Biochemist: How does a binder grip a surface that mixes acidic side chains, a flat patch of glycine and alanine, and an aromatic tail? That is the problem posed by our target, the nitrile hydratase alpha/thiocyanate hydrolase gamma domain-containing protein from Methanomicrobiaceae.

The target sequence is: MTDQKYQSGMMKTVEAILDDARNRSMENLERDLTGLGFVQIGADPAAVAMEHRGEELYLEMELDDAGVVHSYILIPFEEKKQKQERFRW

The starting minibinder, 90 residues long, is: SRRRRFRVSLFRRNPASFSDEDLRDYLVFLLRRQQYFMGIPVEIDLDNLTIDSISDERIEEMLEYYKNFKDRYAVLQQVLAVIRERRARQ

Backbone model:
Amino acid sequence: MTDQKYQSGMMKTVEAILDDARNRSMENLERDLTGLGFVQIGADPAAVAMEHRGEELYLEMELDDAGVVHSYILIPFEEKKQKQERFRW
Amino acid sequence: SRRRRFRVSLFRRNPASFSDEDLRDYLVFLLRRQQYFMGIPVEIDLDNLTIDSISDERIEEMLEYYKNFKDRYAVLQQVLAVIRERRARQ
């Protein structure tokens, strides 16, 4: 899953934004991510999923009670495809 | 919709305090989310799922899927431990 050590510049940029996001609303975060080229592909009351097609990145953010992102996963589409192929429920 | 976000947050703190139905609702919520977000097929009947009817194989697959979702994995581990303990008492 994480065999590749190299991270793209976009992954580093997004991680920096999200690691600093503990005091930021989801609305402001989504604006920044959209400005980078991410598009929302789904949402529920506690999470938002976005994708960057050009960089081939899947991002899922989970919110706390205050609507602040408290955890996330950022993976390449290759890893997303592996999960789609591996898992069924 | 804001209430569902609040409800998920409560599961992070004390899953042992929730009813069987609430624990079941949490699992259904996670499964529907990943169907919606990731396109993972859902072949089980979520409308009739109970904490007693979910198979050990499904439980293990949920844990494997979520193991890199740091915070959610920890909550899911606690939820599934509660479910297994309650199933064993029957």

Structural biologist: It has to satisfy charges while covering nonpolar surface. All the structures and binding changes here come from computation, with nothing measured. Each candidate is made from the best design so far, the parent, and compared with it.

Biochemist: What does I40W do?

Structural biologist: The modelled interface deteriorates sharply. In a binder loop, I40 rests against target F87 and W89. With tryptophan there is no reliable placement of the binder, perhaps because the larger ring crowds the target's tail.

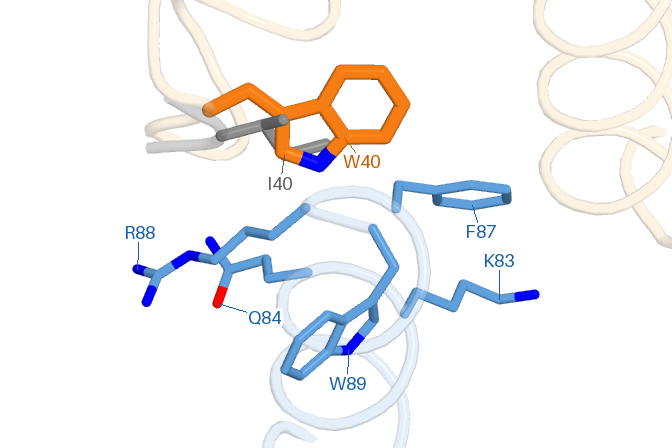
I40W beside target F87 and W89, with the old side chain gray, the new one orange and target residues blue. Here and below, any dashes link polar atoms that lie close in one sampled model; the text counts only contacts that most of the models share.

Biochemist: And F37L, in the binder's second helix?

Structural biologist: It makes the modelled interface deteriorate. F37 covers target G42, A43, A47, V48, A49 and E60, whereas leucine reaches only G42, A49 and E60. A broad ring probably suits this patch of mostly small residues better than a branched chain.

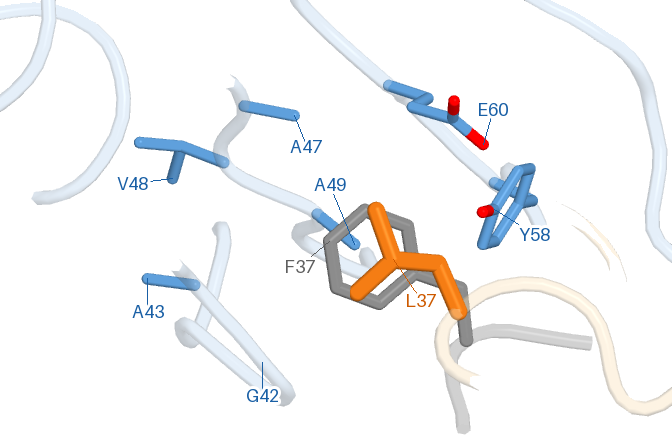
F37L with target G42, A43, A47, V48, A49 and E60.

Biochemist: What about R12G, E43G and R58D together?

Structural biologist: The modelled interface is essentially unchanged, so the parent stays. The binder gives up R12's hydrogen bond to target H70, E43's salt bridge to target R88 and R58's bond to that residue's backbone. Those seem dispensable here, while G43 keeps the backbone bond to target W89.

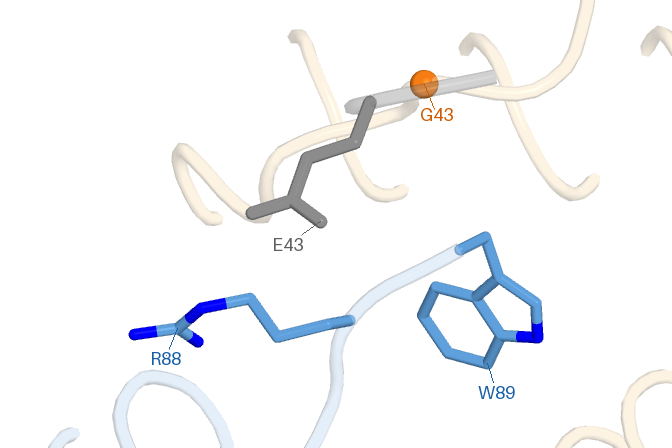
E43G beside target R88 and W89.

Biochemist: How does Q34R fare?

Structural biologist: The modelled interface improves, and this becomes the parent. In the second helix, Q34 hydrogen-bonds to target E60; arginine instead just grazes target F87, R88 and W89. The binder shifts, bringing M38 against target I75, I40 against target Q84 and L49 against target W89, though other packing is lost. The benefit may come from that repositioning.

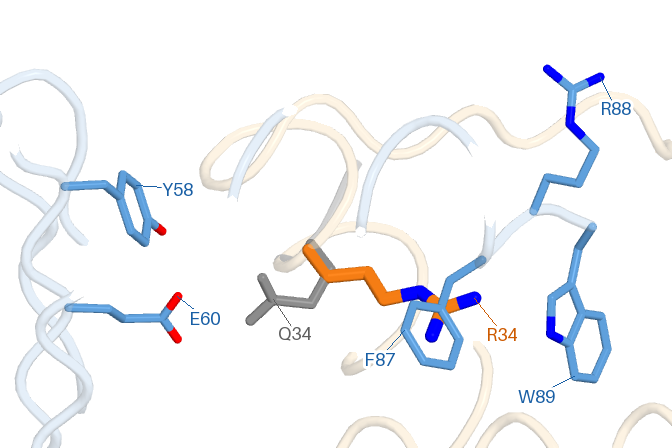
Q34R with target E60, F87, R88 and W89.

Biochemist: What happens with V8Y, I44L and R58V?

Structural biologist: The modelled interface deteriorates greatly. Binder position 8 trades a glancing contact with target E62 for one with D65, while positions 44 and 58 still meet target W89. Elsewhere, contacts both form and disappear, and none clearly explains so large a loss.

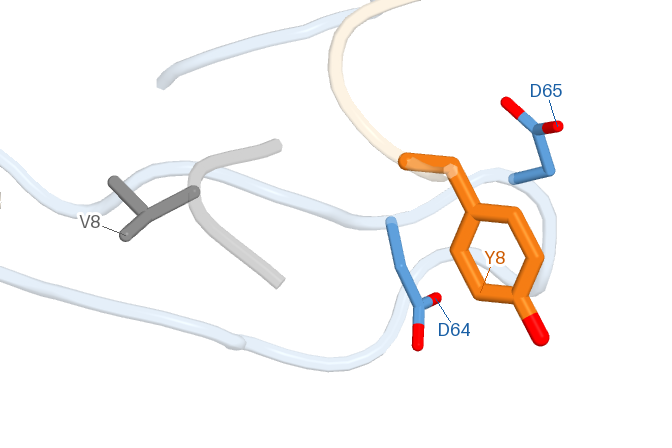
V8Y near target D64 and D65, with the old binder laid onto the new pose.

Biochemist: And V8R, N68S and R72G?

Structural biologist: Here the modelled interface improves, and all three join R34 in the parent. Where valine hardly reaches the target, R8 in the first helix hydrogen-bonds to the backbone of target P45, L63 and D64. Loop residue S68, unlike the asparagine, touches target I73 and bonds to target E79 and K83. G72 gives up salt bridges to target E60 and E62, but its backbone bonds to target S71. The pose shifts too, so no replacement can take sole credit.

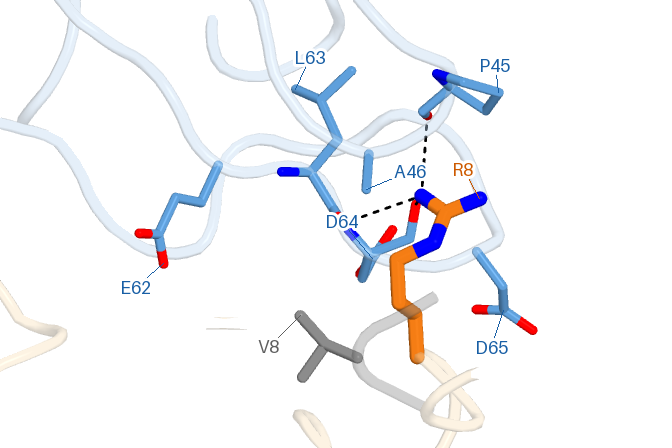
V8R among target P45, A46, L63, D64 and D65.

Biochemist: Suppose the binder loop takes I40H, P41W and V42L.

Structural biologist: The modelled interface deteriorates severely. H40 loses isoleucine's packing against target Q84, F87 and W89, and W41 loses proline's contact with target R88 and backbone bond to target W89. L42 still meets that tryptophan, so I suspect the other two replacements.

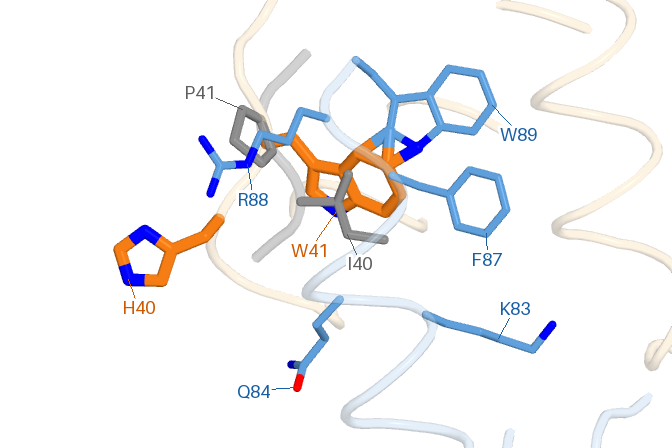
I40H and P41W beside target Q84, F87, R88 and W89.

Biochemist: What comes of R8M, L30Y and E61M?

Structural biologist: A large deterioration of the modelled interface. M8 lies against target H70 and cannot supply arginine's side-chain hydrogen bonds, a plausible cause. Position 30 still only brushes target E62, and M61 extends its packing from target W89 to F87 and R88 without rescuing the candidate.

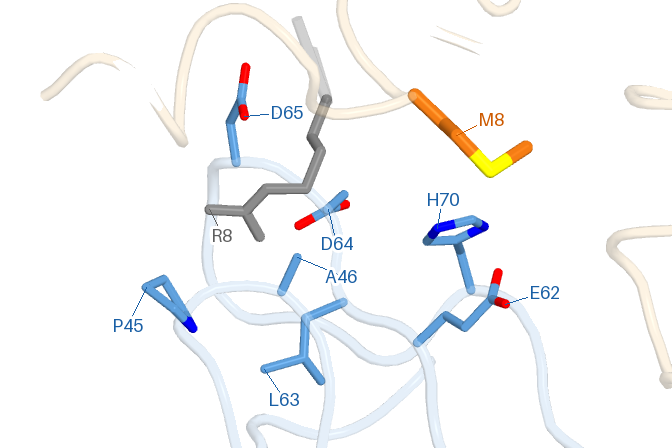
R8M with target P45, L63, D64 and H70.

Biochemist: How about F11Y, in the first helix?

Structural biologist: With that added hydroxyl, the modelled interface deteriorates. F11 sits against target D64 and H70. Tyrosine keeps the histidine contact and bonds to target E62, but loses D64, as does binder R8's hydrogen bond. The new bond may come at its neighbours' expense.

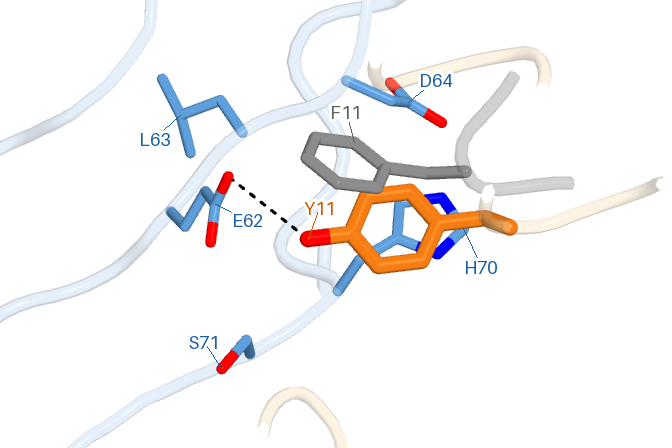
F11Y beside target E62, D64 and H70.

Biochemist: And S9A, R33M and E64D?

Structural biologist: The modelled interface deteriorates markedly. A9 loses serine's faint contact with target D65, and M33 still touches target D44 but cannot form arginine's salt bridge. The binder's shortened acid at 64 keeps its salt bridge to target R86, though not its packing there. Binder R8 also loses bonds, so the damage may be shared.

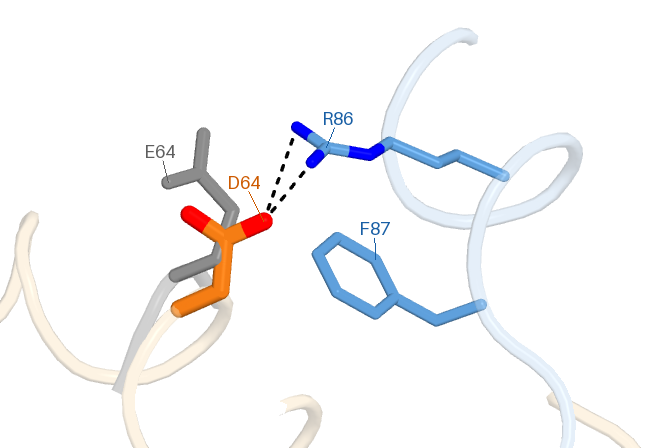
Binder E64D beside target R86 and F87.

Biochemist: What do I40S, V42W and M62W give?

Structural biologist: The modelled interface deteriorates steeply, leaving no dependable pose. In the parent, all three positions touch target W89. Shrinking one side chain while enlarging the others probably spoils the enclosure around that ring.

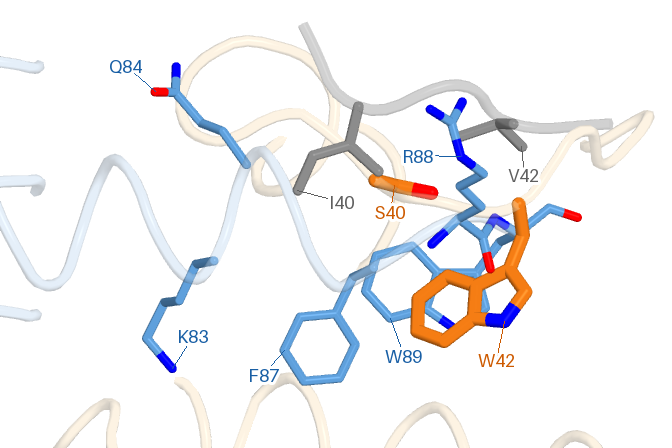
I40S and V42W near target F87 and W89, with the variant laid onto the earlier design's pose.

Biochemist: What about Y73F, in the fourth helix?

Structural biologist: The modelled interface deteriorates. Neither ring makes a lasting target contact. Binder Y36 loses its bond to the backbone of target A43 and binder E61 gains packing against target F87, but the contacts offer no direct explanation.

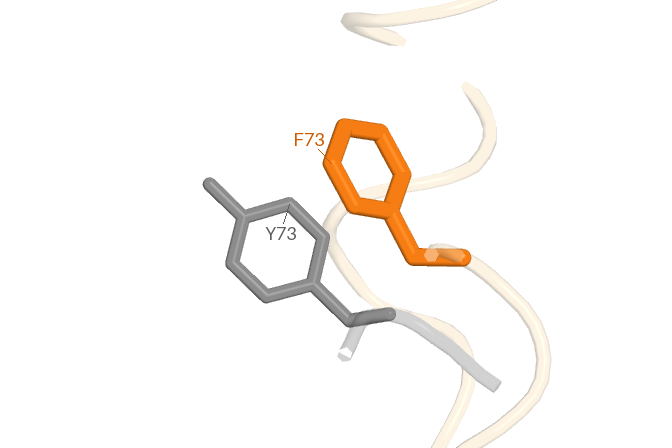
Y73F, with no target residue close enough to be drawn.

Biochemist: And K70Q?

Structural biologist: The deterioration in the modelled interface is large. Loop residue K70 bonds through its backbone to target S71 and Y72 and leans on that tyrosine; glutamine merely skims it. Binder S68 also loses its bond to target E79. The lysine may help position the loop, so even backbone contacts can depend on a side chain.

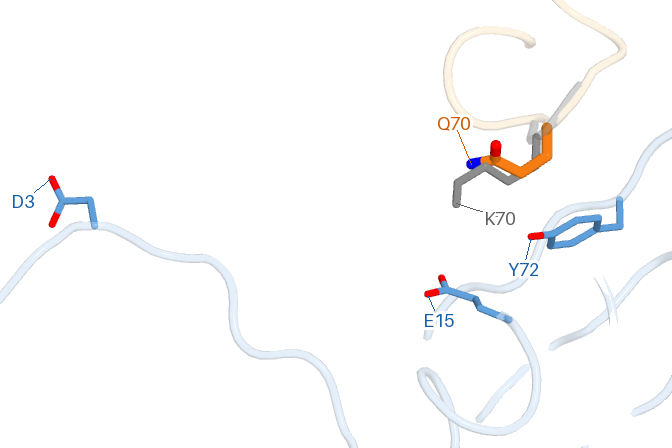
K70Q with target D3, E15 and Y72.

Biochemist: How does a candidate with R8F, F37N and Y65E do?

Structural biologist: Its modelled interface deteriorates drastically, and its placement is uncertain. It removes R8's hydrogen-bond donors, F37's cover over the flat patch, and the Y65 ring that lies against target K83, F87 and W89. Their separate costs cannot be untangled.

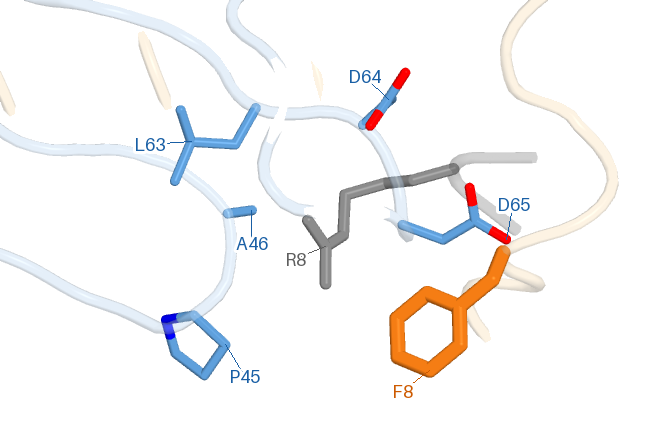
R8F near target P45, L63 and D64, with the variant laid onto the earlier design's pose.

Biochemist: What does R8L do alone?

Structural biologist: The modelled interface deteriorates heavily. Leucine holds no stable target contact, and binder F11 comes away from target D64 and H70. This isolates arginine's value in this parent. Its long, positive side chain probably suits backbone carbonyls beside an acidic loop in a way the uncharged alternatives cannot.

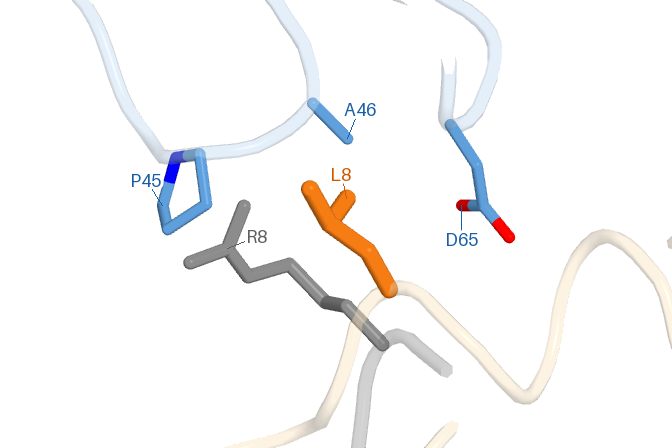
R8L near target P45, A46 and D65, with the old binder laid onto the new pose.

Biochemist: And I44L alone?

Structural biologist: The modelled interface holds about level, and the parent keeps isoleucine. Either loop residue nestles against target W89 and makes the same backbone bond to it. That suggests the earlier loss with V8Y, I44L and R58V owes more to the other replacements, although the parent differs.

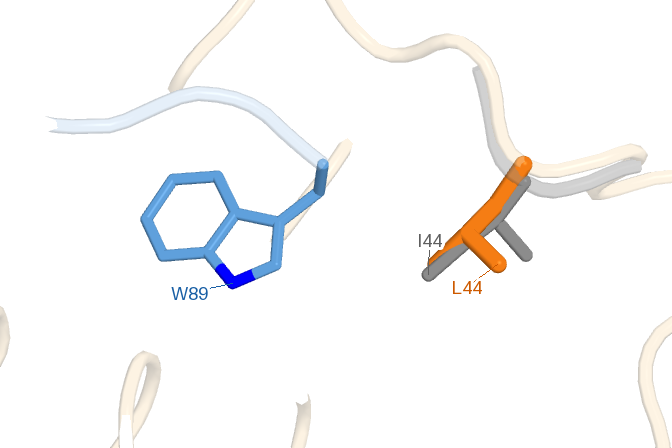
I44L beside target W89.

Biochemist: What follows from R33N, M38Q and E43N?

Structural biologist: The modelled interface deteriorates greatly, with no trustworthy pose. In the parent, R33 pairs with target D44, and M38 fits among target Y58, K80 and Q84. Losing that charge and nonpolar packing seems the likelier cause, since binder position 43 bonds only through its backbone and accepts glycine in an earlier candidate.

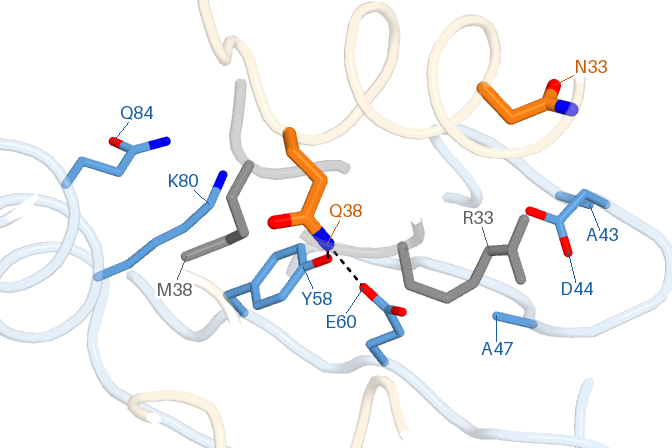
M38Q and R33N with target D44, Y58, K80 and Q84.

Biochemist: And R8V, P41E and S68N?

Structural biologist: Together they make the modelled interface deteriorate sharply. V8 retains only contact with target A46, and N68 loses serine's bonds to target E79 and K83. E41 keeps the backbone bond to target W89 and swaps packing for a salt bridge with target R88, apparently too little compensation.

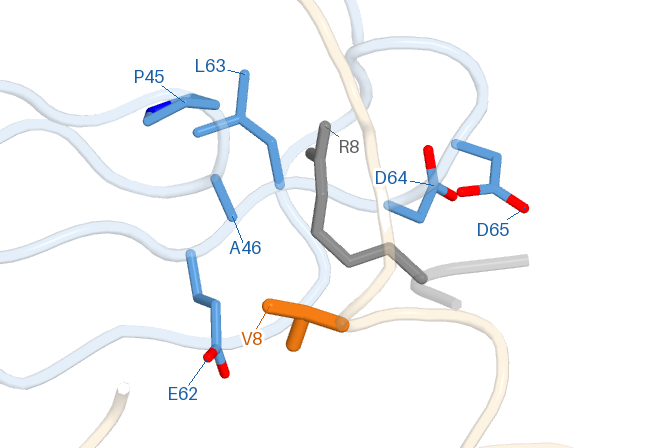
R8V with target P45, A46, L63 and D64.

Biochemist: Which design comes out best overall?

Structural biologist: The one carrying V8R, Q34R, N68S and R72G. Its modelled interface is much improved over the start and is confidently predicted. In this design, R34 forms a salt bridge with target E60 and touches target W89.

Its sequence is: SRRRRFRRSLFRRNPASFSDEDLRDYLVFLLRRRQYFMGIPVEIDLDNLTIDSISDERIEEMLEYYKSFKDGYAVLQQVLAVIRERRARQ

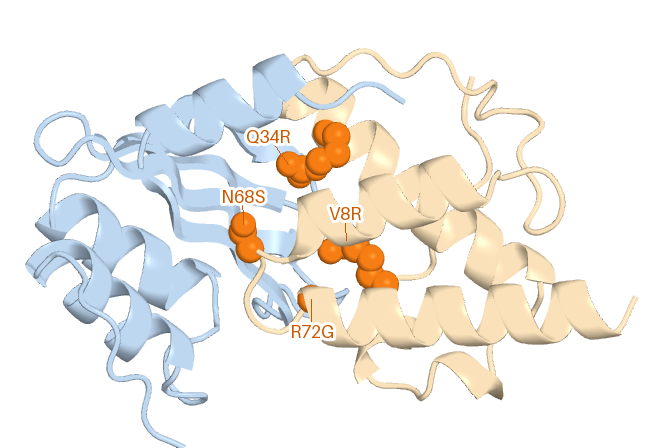
The whole final complex, with the target pale blue, the binder pale orange and side chains that differ from the start as orange spheres.

Biochemist: So what does this target want from a binder?

Structural biologist: The predictions favor arginine at binder position 8 to bond with backbone around the target's acidic loop, with phenylalanine nearby at 11. They favor phenylalanine at 37 over the flat patch, isoleucine at 40 against the aromatic tail, and lysine at 70 alongside target Y72. Single replacements support each of these, and also tyrosine at 73, for unclear reasons.

Arginine is favored at 34 as well. With less certainty, because they change in groups, the predictions support binder R33 opposite target D44, methionine at 38, serine at 68, and P41, V42, M62 and Y65 around the target's tail. Binder positions 43 and 44 look more tolerant, with their backbone bonds to target W89 preserved.

The predictions argue against uncharged residues at 8, smaller side chains at 37 and bulky rings in the binder loop from 40 to 42. They also discourage adding a hydrogen bond or salt bridge at the cost of the contacts already in place.